# Mutations in an antibody Fv designed against Arabidopsis VPS28-1

The target is vacuolar protein sorting-associated protein 28 homolog 1 (VPS28-1) of Arabidopsis thaliana, a subunit of the ESCRT-I sorting complex. The site considered here consists of helices and adjoining loops in its N-terminal portion.

Target sequence: MEVKLWNDKREREMYENFAELYAIIKATEKLEKAYIRDLISPSEYETECQKLIVHFKTLSASLKDMVPNIERFAETYKMDCSAAVYRLVTSGVPATVEHRAAASASTSSSASVVAECVQNFITSMDSLKLNMVAVDQVYPLLSDLSASLNKLSILPPDFEGKIKMKEWLLRLSKMGASDELTEQQARQLHFDLESSYNSFMAALPNAGN

Starting Fv: VH: QVQLVQSGAEVKKPGASVKVSCKASGYTFTTYGINWVRQAPGQGLEWMGWISAYEGYTDYAQKVQGRVTMTADTSTSTAYMDLRSLRSDDTAVYYCARDRGWLPYYGMDVWGQGTTVTVSS VL: DIVMTQTPLSLSVTPGQPASISCKSSQSLLHSDGKTYLYWYLQKPGQPPQLLIYEVSNRFSGVPDRFSGSGSGTDFTLKISRVEAEDVGIYYCMQSIKLPLTFGQGTKVEIK

Predicted starting complex, target first:
């Protein structure tokens, strides 16, 4: 005799997502506390925190209709996870990255944003080389790249990379999450990323130091 | 058609308990929260608490904390509110109401017909 | 607990004329997510409450467009542009920025 917990695929998927949301918030709180207490190296912390942030972004997007406010989720369940909520919802980046960005703001207005853009370009191009071509794999990468390019004030508003990434994001938004780019689309995206990266590097000031 | 149907009126003596049922139909019971709200004769609305219909997590108003237990039976799509140690000022119409979301913050869009509980000596 | 204060508590309106109900909260209802957690309900005679307006200004499904909500922070207003006989009842505002959920005292609307 089998016990059924749910009646269809969507109901099961939603329960799993709620449980995972709770788990991600709790895991992030533990990780933040371990970092503050020097129980984990900064590099190990950054790697694990980024994994949690990526999973959180995907999960919160799928739950937005039923749980539009993650802070209220944590408040209602009395999770006592203020560090996690700050990290996942308010900051969106690991504490190590946040500290580097703050230091750059005090000594150089653009240096940390340039580094973020470079990292996002390279991550996107490397992911395509590894044949990560599903929409739900590609869309977050291009979204992060587009956001970082928009932060960098030395780029003109009509910079080719901004335009191209917006066009790709629009195209991907019309596809299903598990759909894959065709081989031709993947080659074109890779070319557009490389072209945009070269233009980005050419647009940077000639700083020797 | 989405509806919440409650159990019938109850007359109780002080010190007794009452358990009001709220049967849901026309929607997936486990995806929305259930609030309980009461209204004393000639008075306004007073929130008593909320339950997550799937996992049974609850939050109660302080005024009734310790005397109330809210439960949900997912196999019958029915929520229950058990109020113990009844007093005369518990005389009210008791409503169950579905929240527009999982959490109790998004407005109560479907209400039961109400259950009159009279507590008299 | 957040106190919700409605004015007036009673309103007698000639059919076809406008009506306005004020709701004031003891604390801001604006959450850090940018939303304001203020709701309006109508309880018609002998009926349970029904949702009219969610999140300050959004009409719930099936609610006529003669109902409109406005306001921010701590001050909110429900307006009925042309009161009809079916609008008779008690109107409640409610906040959900913080548990426990709390309601205003109610405003009884009658037809002259």
């Amino acid at each position: 005799m089998e016990v059924k917990l749910w009646n269809d695929k969507r109901e099961r998927e939603m329960y799993e997502n709620f449980a995972e949301l709770y788990a991600i918030i709790k895991a992030t709180e533990k990780l933040e506390k371990a970092y503050i207490r020097d129980l984990i190296s900064p590099s190990e912390y950054e790697t694990e925190c980024q994994k949690l942030i990526v999973h959180f972004k995907t999960l919160s997007a799928s739950l937005k209709d039923m749980v539009p406010n993650i802070e209220r989720f944590a408040e209602t369940y009395k999770m006592d996870c203020s560090a996690a909520v700050y990290r996942l919802v308010t900051s969106g980046v690991p504490a190590t990255v946040e500290h580097r960005a703050a230091a750059s703001a005090s000594t150089s207005s653009s240096a940390s944003v340039v580094a973020e853009c470079v990292q996002n370009f390279i991550t996107s191009m490397d992911s395509l080389k590894l044949n990560m071509v599903a929409v739900d794999q590609v869309y977050p990468l291009l979204s992060d790249l587009s956001a970082s390019l928009n932060k960098l004030s030395i780029l003109p508003p009509d910079f080719e990379g901004k335009i191209k990434m917006k066009e790709w994001l629009l195209r991907l938004s019309k596809m299903g999450a598990s759909d894959e780019l065709t081989e031709q689309q993947a080659r074109q995206l890779h070319f557009d990323l490389e072209s945009s990266y070269n233009s980005f590097m050419a647009a940077l000031p000639n700083a020797g130091n | 058609q989405v509806q919440l149907v409650q159990s019938g009126a109850e007359v109780k003596k002080p010190g007794a308990s009452v358990k009001v049922s709220c049967k849901a139909s026309g929607y997936t019971f486990t995806t929305y929260g259930i609030n309980w709200v009461r209204q004393a004769p000639g008075q306004g609305l007073e929130w008593m608490g909320w339950i997550s219909a799937y996992e049974g997590y609850t939050d109660y108003a302080q005024k009734v904390q310790g005397r109330v237990t809210m439960t949900a039976d997912t196999s019958t799509s029915t929520a229950y509110m058990d109020l113990r140690s009844l007093r005369s000022d518990d005389t009210a119409v008791y409503y169950c109401a579905r929240d527009r979301g999982w959490l109790p913050y998004y407005g109560m869009d479907v209400w039961g017909q109400g259950t009159t509980v009279t507590v008299s000596s | 607990d957040i106190v919700m204060t409605q004015t007036p508590l009673s309103l007698s309106v000639t059919p076809g004329q406008p009506a306005s109900i004020s709701c004031k909260s003891s604390q801001s209802l604006l959450h850090s997510d940018g939303k304001t957690y203020l709701y309006w309900y109508l309880q018609k005679p002998g009926q349970p409450p029904q949702l009219l307006i969610y999140e300050v200004s959004n009409r719930f499904s099936g609610v006529p467009d003669r109902f409109s909500g406005s306001g921010s922070g701590t001050d909110f207003t429900l307006k009925i542009s042309r009161v009809e006989a079916e609008d008779v009842g008690i109107y409640y505002c409610m906040q959900s920025i913080k548990l426990p959920l709390t309601f205003g005292q109610g405003t009884k609307v009658e037809i002259k």

Numbering runs sequentially along each chain, and binder residues are labeled VH or VL. All complexes are modeled, and the outcomes drawn from them are predictions, not measurements. The starting Fv has no reliably predicted position on the target.

## 1. VH T28K, T31S and Y57N

Combining T28K and T31S in CDR-H1 with Y57N in CDR-H2 leaves predicted binding as poor as at the start. Adding a charge and trimming two side chains yields no dependable complex, so there are no contacts to interpret.

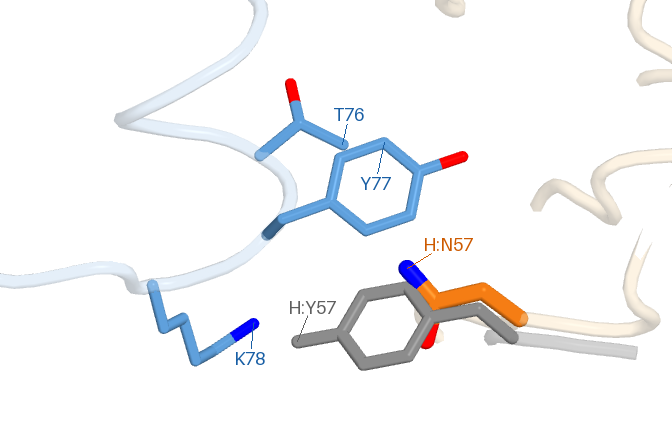
VH Y57N, with the old side chain in gray, the new in orange, and target Thr76, Tyr77 and Lys78 in blue. In every panel, a dashed line is a polar contact in that particular model; the text follows the consensus of the predictions, so the two can differ.

## 2. VH T31L

With T31L alone, the candidate ranks level with the start. A larger, hydrophobic side chain in CDR-H1 does not settle the Fv on the target.

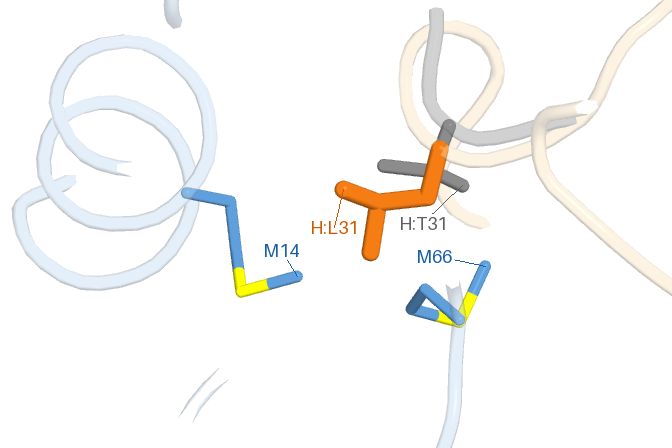
VH T31L with target Met14 and Met66.

## 3. VH T28N

T28N, an exchange of small polar residues, is computed to be neutral. The placement is still uncertain, and the starting Fv remains the best design so far.

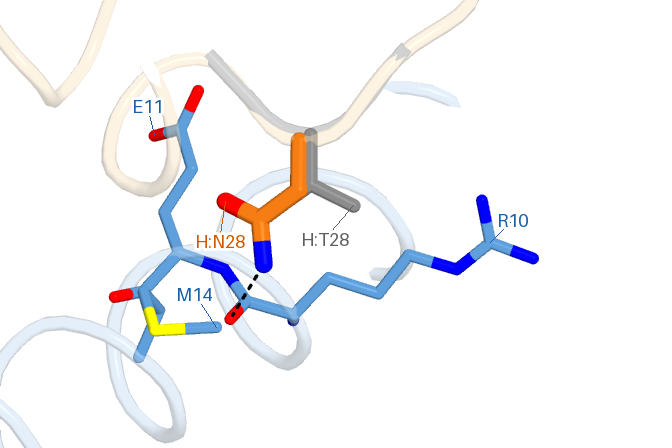
VH T28N with target Arg10, Glu11 and Met14, the old binder overlaid on the new pose.

## 4. VH Y54S

The candidate carrying Y54S in CDR-H2 is predicted to bind better and becomes the best design so far. A defined complex emerges, with VH Ser54 resting against target Tyr15. The bulky tyrosine may have hindered the loop's approach to this helix.

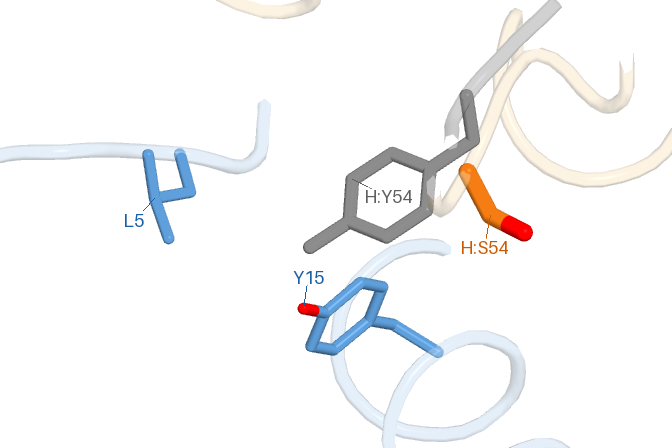
VH Y54S with target Leu5 and Tyr15.

## 5. VH S54Y and VL S96D

When VH S54Y is paired with VL S96D in CDR-L3, predicted binding is weaker, and neither is kept. Previously, VH Ser54 touched target Tyr15 and the VL Ser96 backbone hydrogen-bonded to target Arg72. Now the Fv cannot be placed reliably, and either mutation could be responsible.

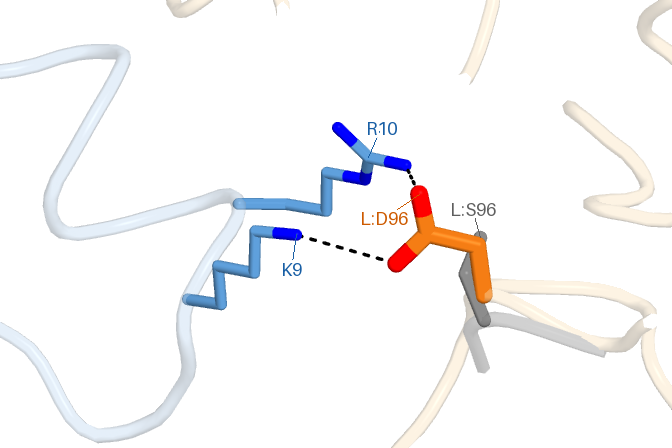
VL S96D with target Lys9 and Arg10, the old binder overlaid on the new pose.

## 6. VH E55M, VL H31D and VL Y37T

Together, VH E55M and the CDR-L1 mutations H31D and Y37T are computed to be unfavorable and are dropped. In the best design so far, VH Glu55 meets target Phe18 and hydrogen-bonds to Tyr77, while VL His31 and Tyr37 lie against target Arg72. Replacing all three leaves no trustworthy complex, and their effects cannot be separated.

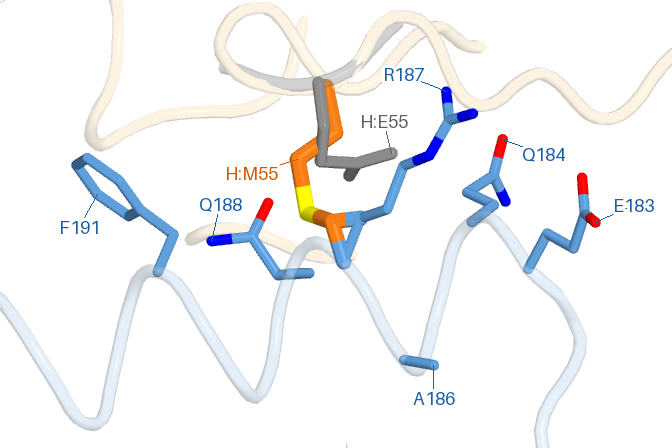
VH E55M with target Glu183, Arg187 and Phe191, the old binder overlaid on the new pose.

## 7. VH T31R, S54Y and W102F

A candidate with T31R, S54Y and the CDR-H3 mutation W102F ranks higher, and all three are carried forward. VH Arg31 contacts target Met14, whereas threonine contacted Met66. VH Tyr54 reaches beyond target Tyr15 to Met14 and Phe18, and hydrogen-bonds to the helix backbone. VH Phe102 retains target Phe18 and Met66 but gives up tryptophan's contacts with Met14 and Val67 and the backbone hydrogen bond with Met66. No single mutation can be credited.

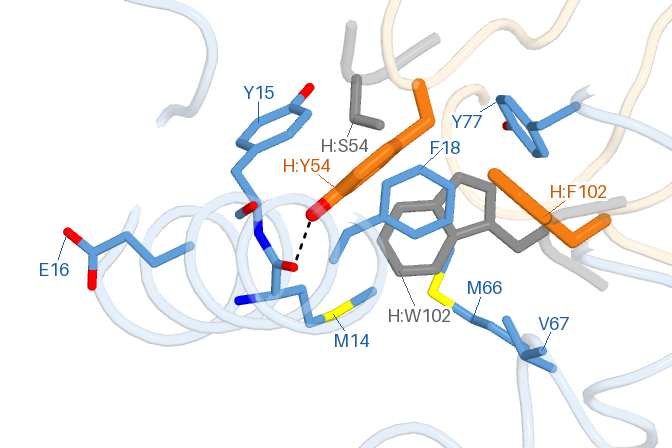
VH W102F and S54Y with target Met14, Tyr15, Phe18 and Met66.

## 8. VH T28S, T30K and Y54L

With T28S, T30K and Y54L, predicted binding is stronger, giving a new best design so far. VH Lys30 lies against target Glu11, which threonine only grazed, bringing opposite charges together. VH Leu54 forgoes tyrosine's hydrogen bonds but stays against target Tyr15 and Phe18, whose rings plausibly suit a nonpolar partner. VH position 28 remains peripheral.

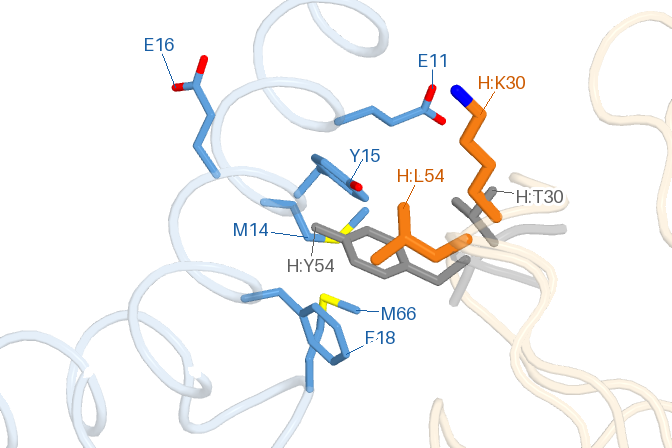
VH Y54L and T30K with target Glu11, Met14, Tyr15 and Phe18.

## 9. VH L54Y

On its own, L54Y is computed to be strongly unfavorable, so leucine stays. VH Tyr54 touches the same two target rings and hydrogen-bonds to the Tyr15 backbone, while CDR-H1 gains contacts with Tyr15. These additions do not explain the drop. Read alongside candidate 4, the result suggests that tyrosine fits poorly here and that candidate 7 improves despite it.

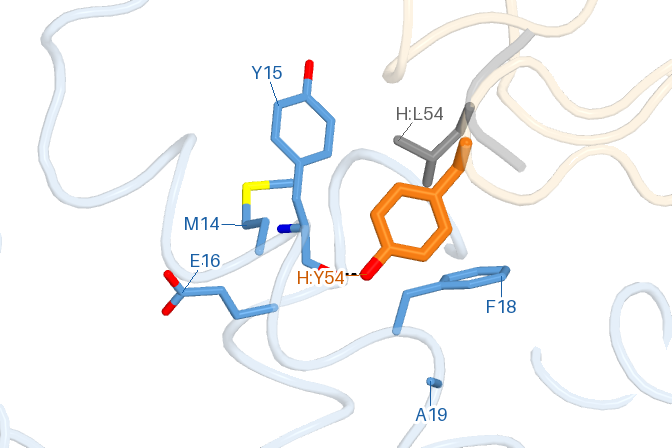
VH L54Y with target Met14, Tyr15 and Phe18.

## 10. VH E55V

By the model, E55V makes the Fv slightly more likely to bind, and it is retained. VH Val55 keeps target Tyr15 and Phe18 but loses glutamate's contact and hydrogen bond with Tyr77. Elsewhere, VH Arg31 gains a salt bridge to target Asp65, VH Leu54 reaches target Met14, and VH Leu103 reaches target Tyr77. A compact, uncharged residue may let its neighbors settle closer.

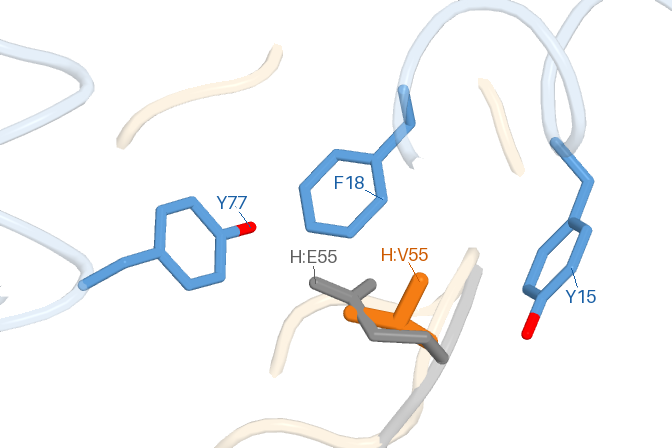
VH E55V with target Tyr15, Phe18 and Tyr77.

## 11. VH S28P and V55E

S28P with V55E ranks lower and is discarded. VH Glu55 recovers its hydrogen bond to target Tyr77, but VH Arg31 loses the Asp65 salt bridge and Met66 contact, and VH Leu54 leaves target Met14. This partly reverses the changes seen in candidate 10. VH Pro28, which makes no lasting contact, may also constrain its loop.

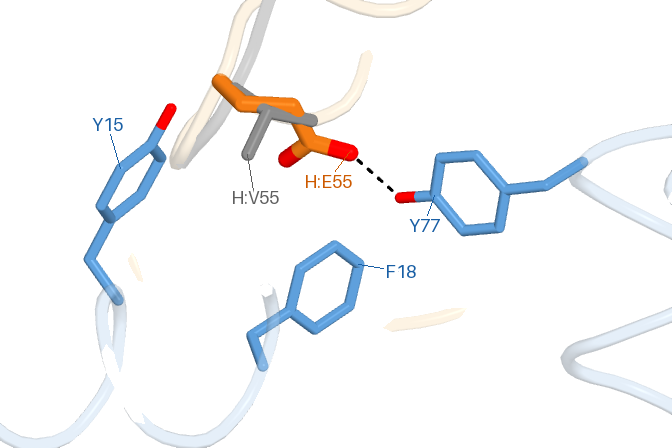
VH V55E with target Tyr15, Phe18 and Tyr77.

## 12. VH S28T, V55E and G101K

With S28T, V55E and G101K, the Fv is predicted to bind far worse, and candidate 10 remains the best design so far. The complex is no longer well defined. VH Gly101 had no consistent target contact, and a long, charged lysine may be hard to fit there, although that mutation is not isolated.

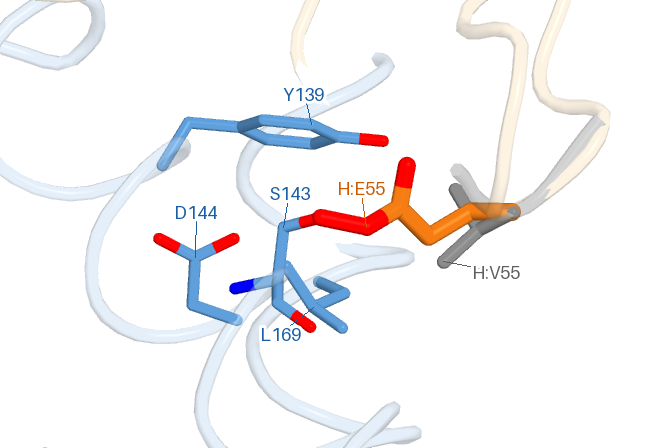
VH V55E with target Tyr139, Ser143 and Asp144, the old binder overlaid on the new pose.

## 13. VH V55W, VH Y57I and VL Y37Q

After VH V55W, VH Y57I and VL Y37Q, predicted binding is far weaker, and none is kept. VH Trp55 extends to target Ala19 and Tyr77, VH Ile57 still meets Tyr77, and VL position 37 still only brushes target Arg72. Contacts form elsewhere, but VH Lys30 leaves target Glu11, VH Arg31 loses its salt bridge, and VL Ser32 loses its hydrogen bond to target Glu71. The large indole may be displacing the Fv.

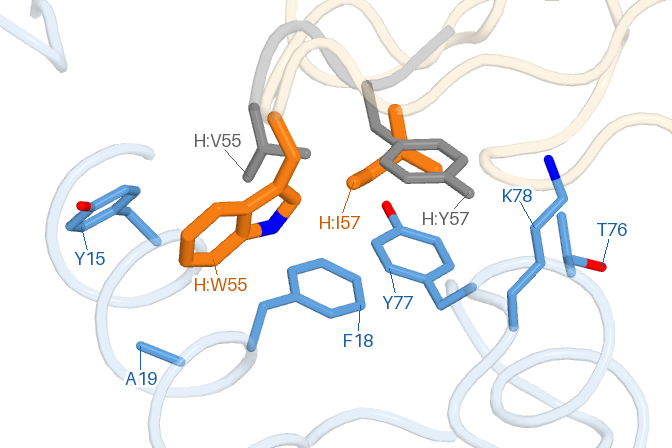
VH V55W and Y57I with target Tyr15, Phe18, Ala19 and Tyr77.

## 14. VH G101N

G101N in CDR-H3 is computed to be slightly favorable and is carried forward. Unlike glycine, VH Asn101 hydrogen-bonds to the backbone of target Asp65 and rests on Met66. VH Tyr57 gains a hydrogen bond to the target Thr76 backbone, and VH Tyr106 reaches target Pro68. Loss of the VH Arg31 salt bridge may offset part of the benefit.

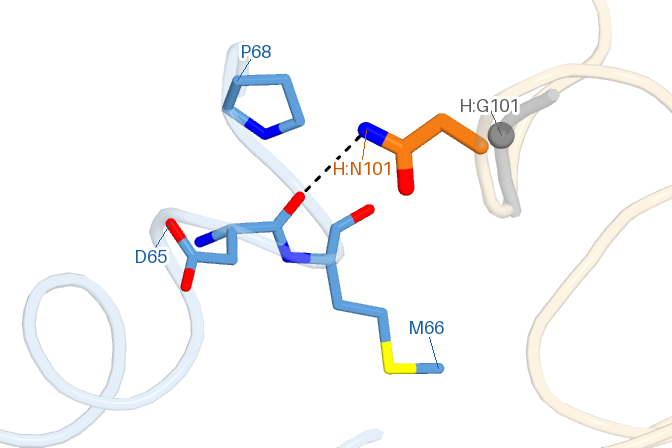
VH G101N with target Asp65, Met66 and Pro68.

## 15. VH S28T, K30R and V55E

The combination of S28T, K30R and V55E ranks about the same and is not adopted. VH Arg30 preserves lysine's salt bridge to target Glu11, and VH Thr28 stays marginal. VH Glu55 trades target Tyr15 and Phe18 for a hydrogen bond to Tyr77, while VH Tyr57 loses its bond to target Thr76 and VH Leu103 leaves target Tyr77. Gains and losses may roughly cancel.

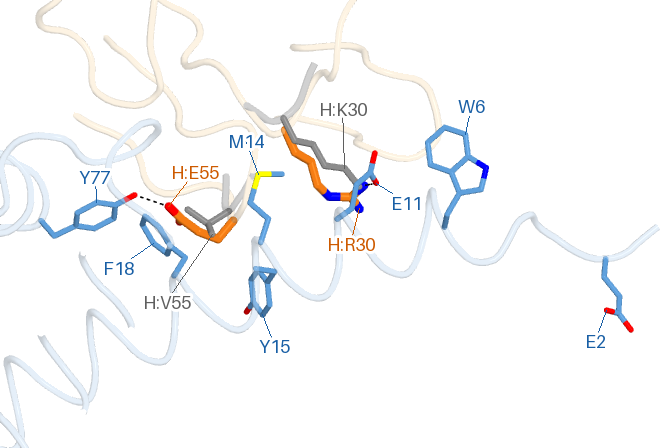
VH V55E and K30R with target Glu11, Tyr15, Phe18 and Tyr77.

## 16. VH R31L

R31L leaves the Fv far less likely to bind, by the model, so arginine stays. VH Leu31 still touches target Met14 and Met66, but its side chain cannot hydrogen-bond to the Asp65 backbone. Despite some new contacts, the VH Lys30 salt bridge disappears, and VH Leu54 and Leu103 lose target Met14 and Tyr77, respectively. Arginine probably helps align the wider interface.

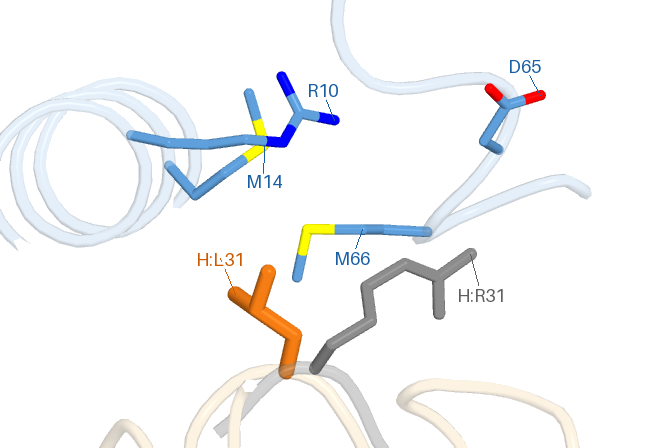
VH R31L with target Met14, Asp65 and Met66.

## The final design and what the target favors

Candidate 14 is the best overall. It carries VH T28S, T30K, T31R, Y54L, E55V, G101N and W102F, with VL unchanged. It is predicted to bind far better than the start, with moderate confidence in the modeled interface.

Final Fv: VH: QVQLVQSGAEVKKPGASVKVSCKASGYSFKRYGINWVRQAPGQGLEWMGWISALVGYTDYAQKVQGRVTMTADTSTSTAYMDLRSLRSDDTAVYYCARDRNFLPYYGMDVWGQGTTVTVSS VL: DIVMTQTPLSLSVTPGQPASISCKSSQSLLHSDGKTYLYWYLQKPGQPPQLLIYEVSNRFSGVPDRFSGSGSGTDFTLKISRVEAEDVGIYYCMQSIKLPLTFGQGTKVEIK

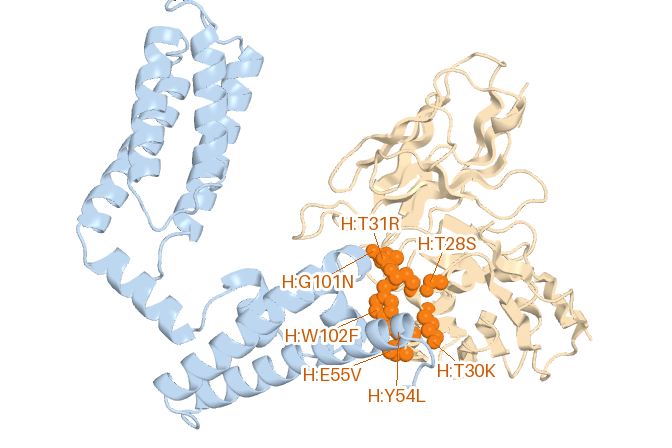
The final complex, with the target pale blue, the binder pale orange and side chains that differ from the start as orange spheres.

The predictions favor modestly sized aliphatic residues against target Tyr15 and Phe18: leucine at VH 54 and, by a slight margin, valine at VH 55. In CDR-H1, they favor lysine or arginine at VH 30 opposite target Glu11, and arginine at VH 31, which combines methionine packing with a polar link to target Asp65.

In CDR-H3, VH Asn101 offers a small predicted gain, while hydrophobic VH Phe102 and Leu103 cover target Phe18, Met66, Phe73 and Tyr77. VH Tyr57, Asp59 and Tyr105 supply polar contacts to target Thr76 and Lys78, and the VL loops engage target Asn69, Glu71 and Arg72, though none of these supporting positions is tested alone.

The clearest changes to avoid are VH L54Y and R31L. Tryptophan or methionine at VH 55, lysine at VH 101, proline at VH 28 and VL mutations near target Arg72 are also suspect, but appear only in combinations. An added hydrogen bond does not by itself ensure stronger predicted binding at this site.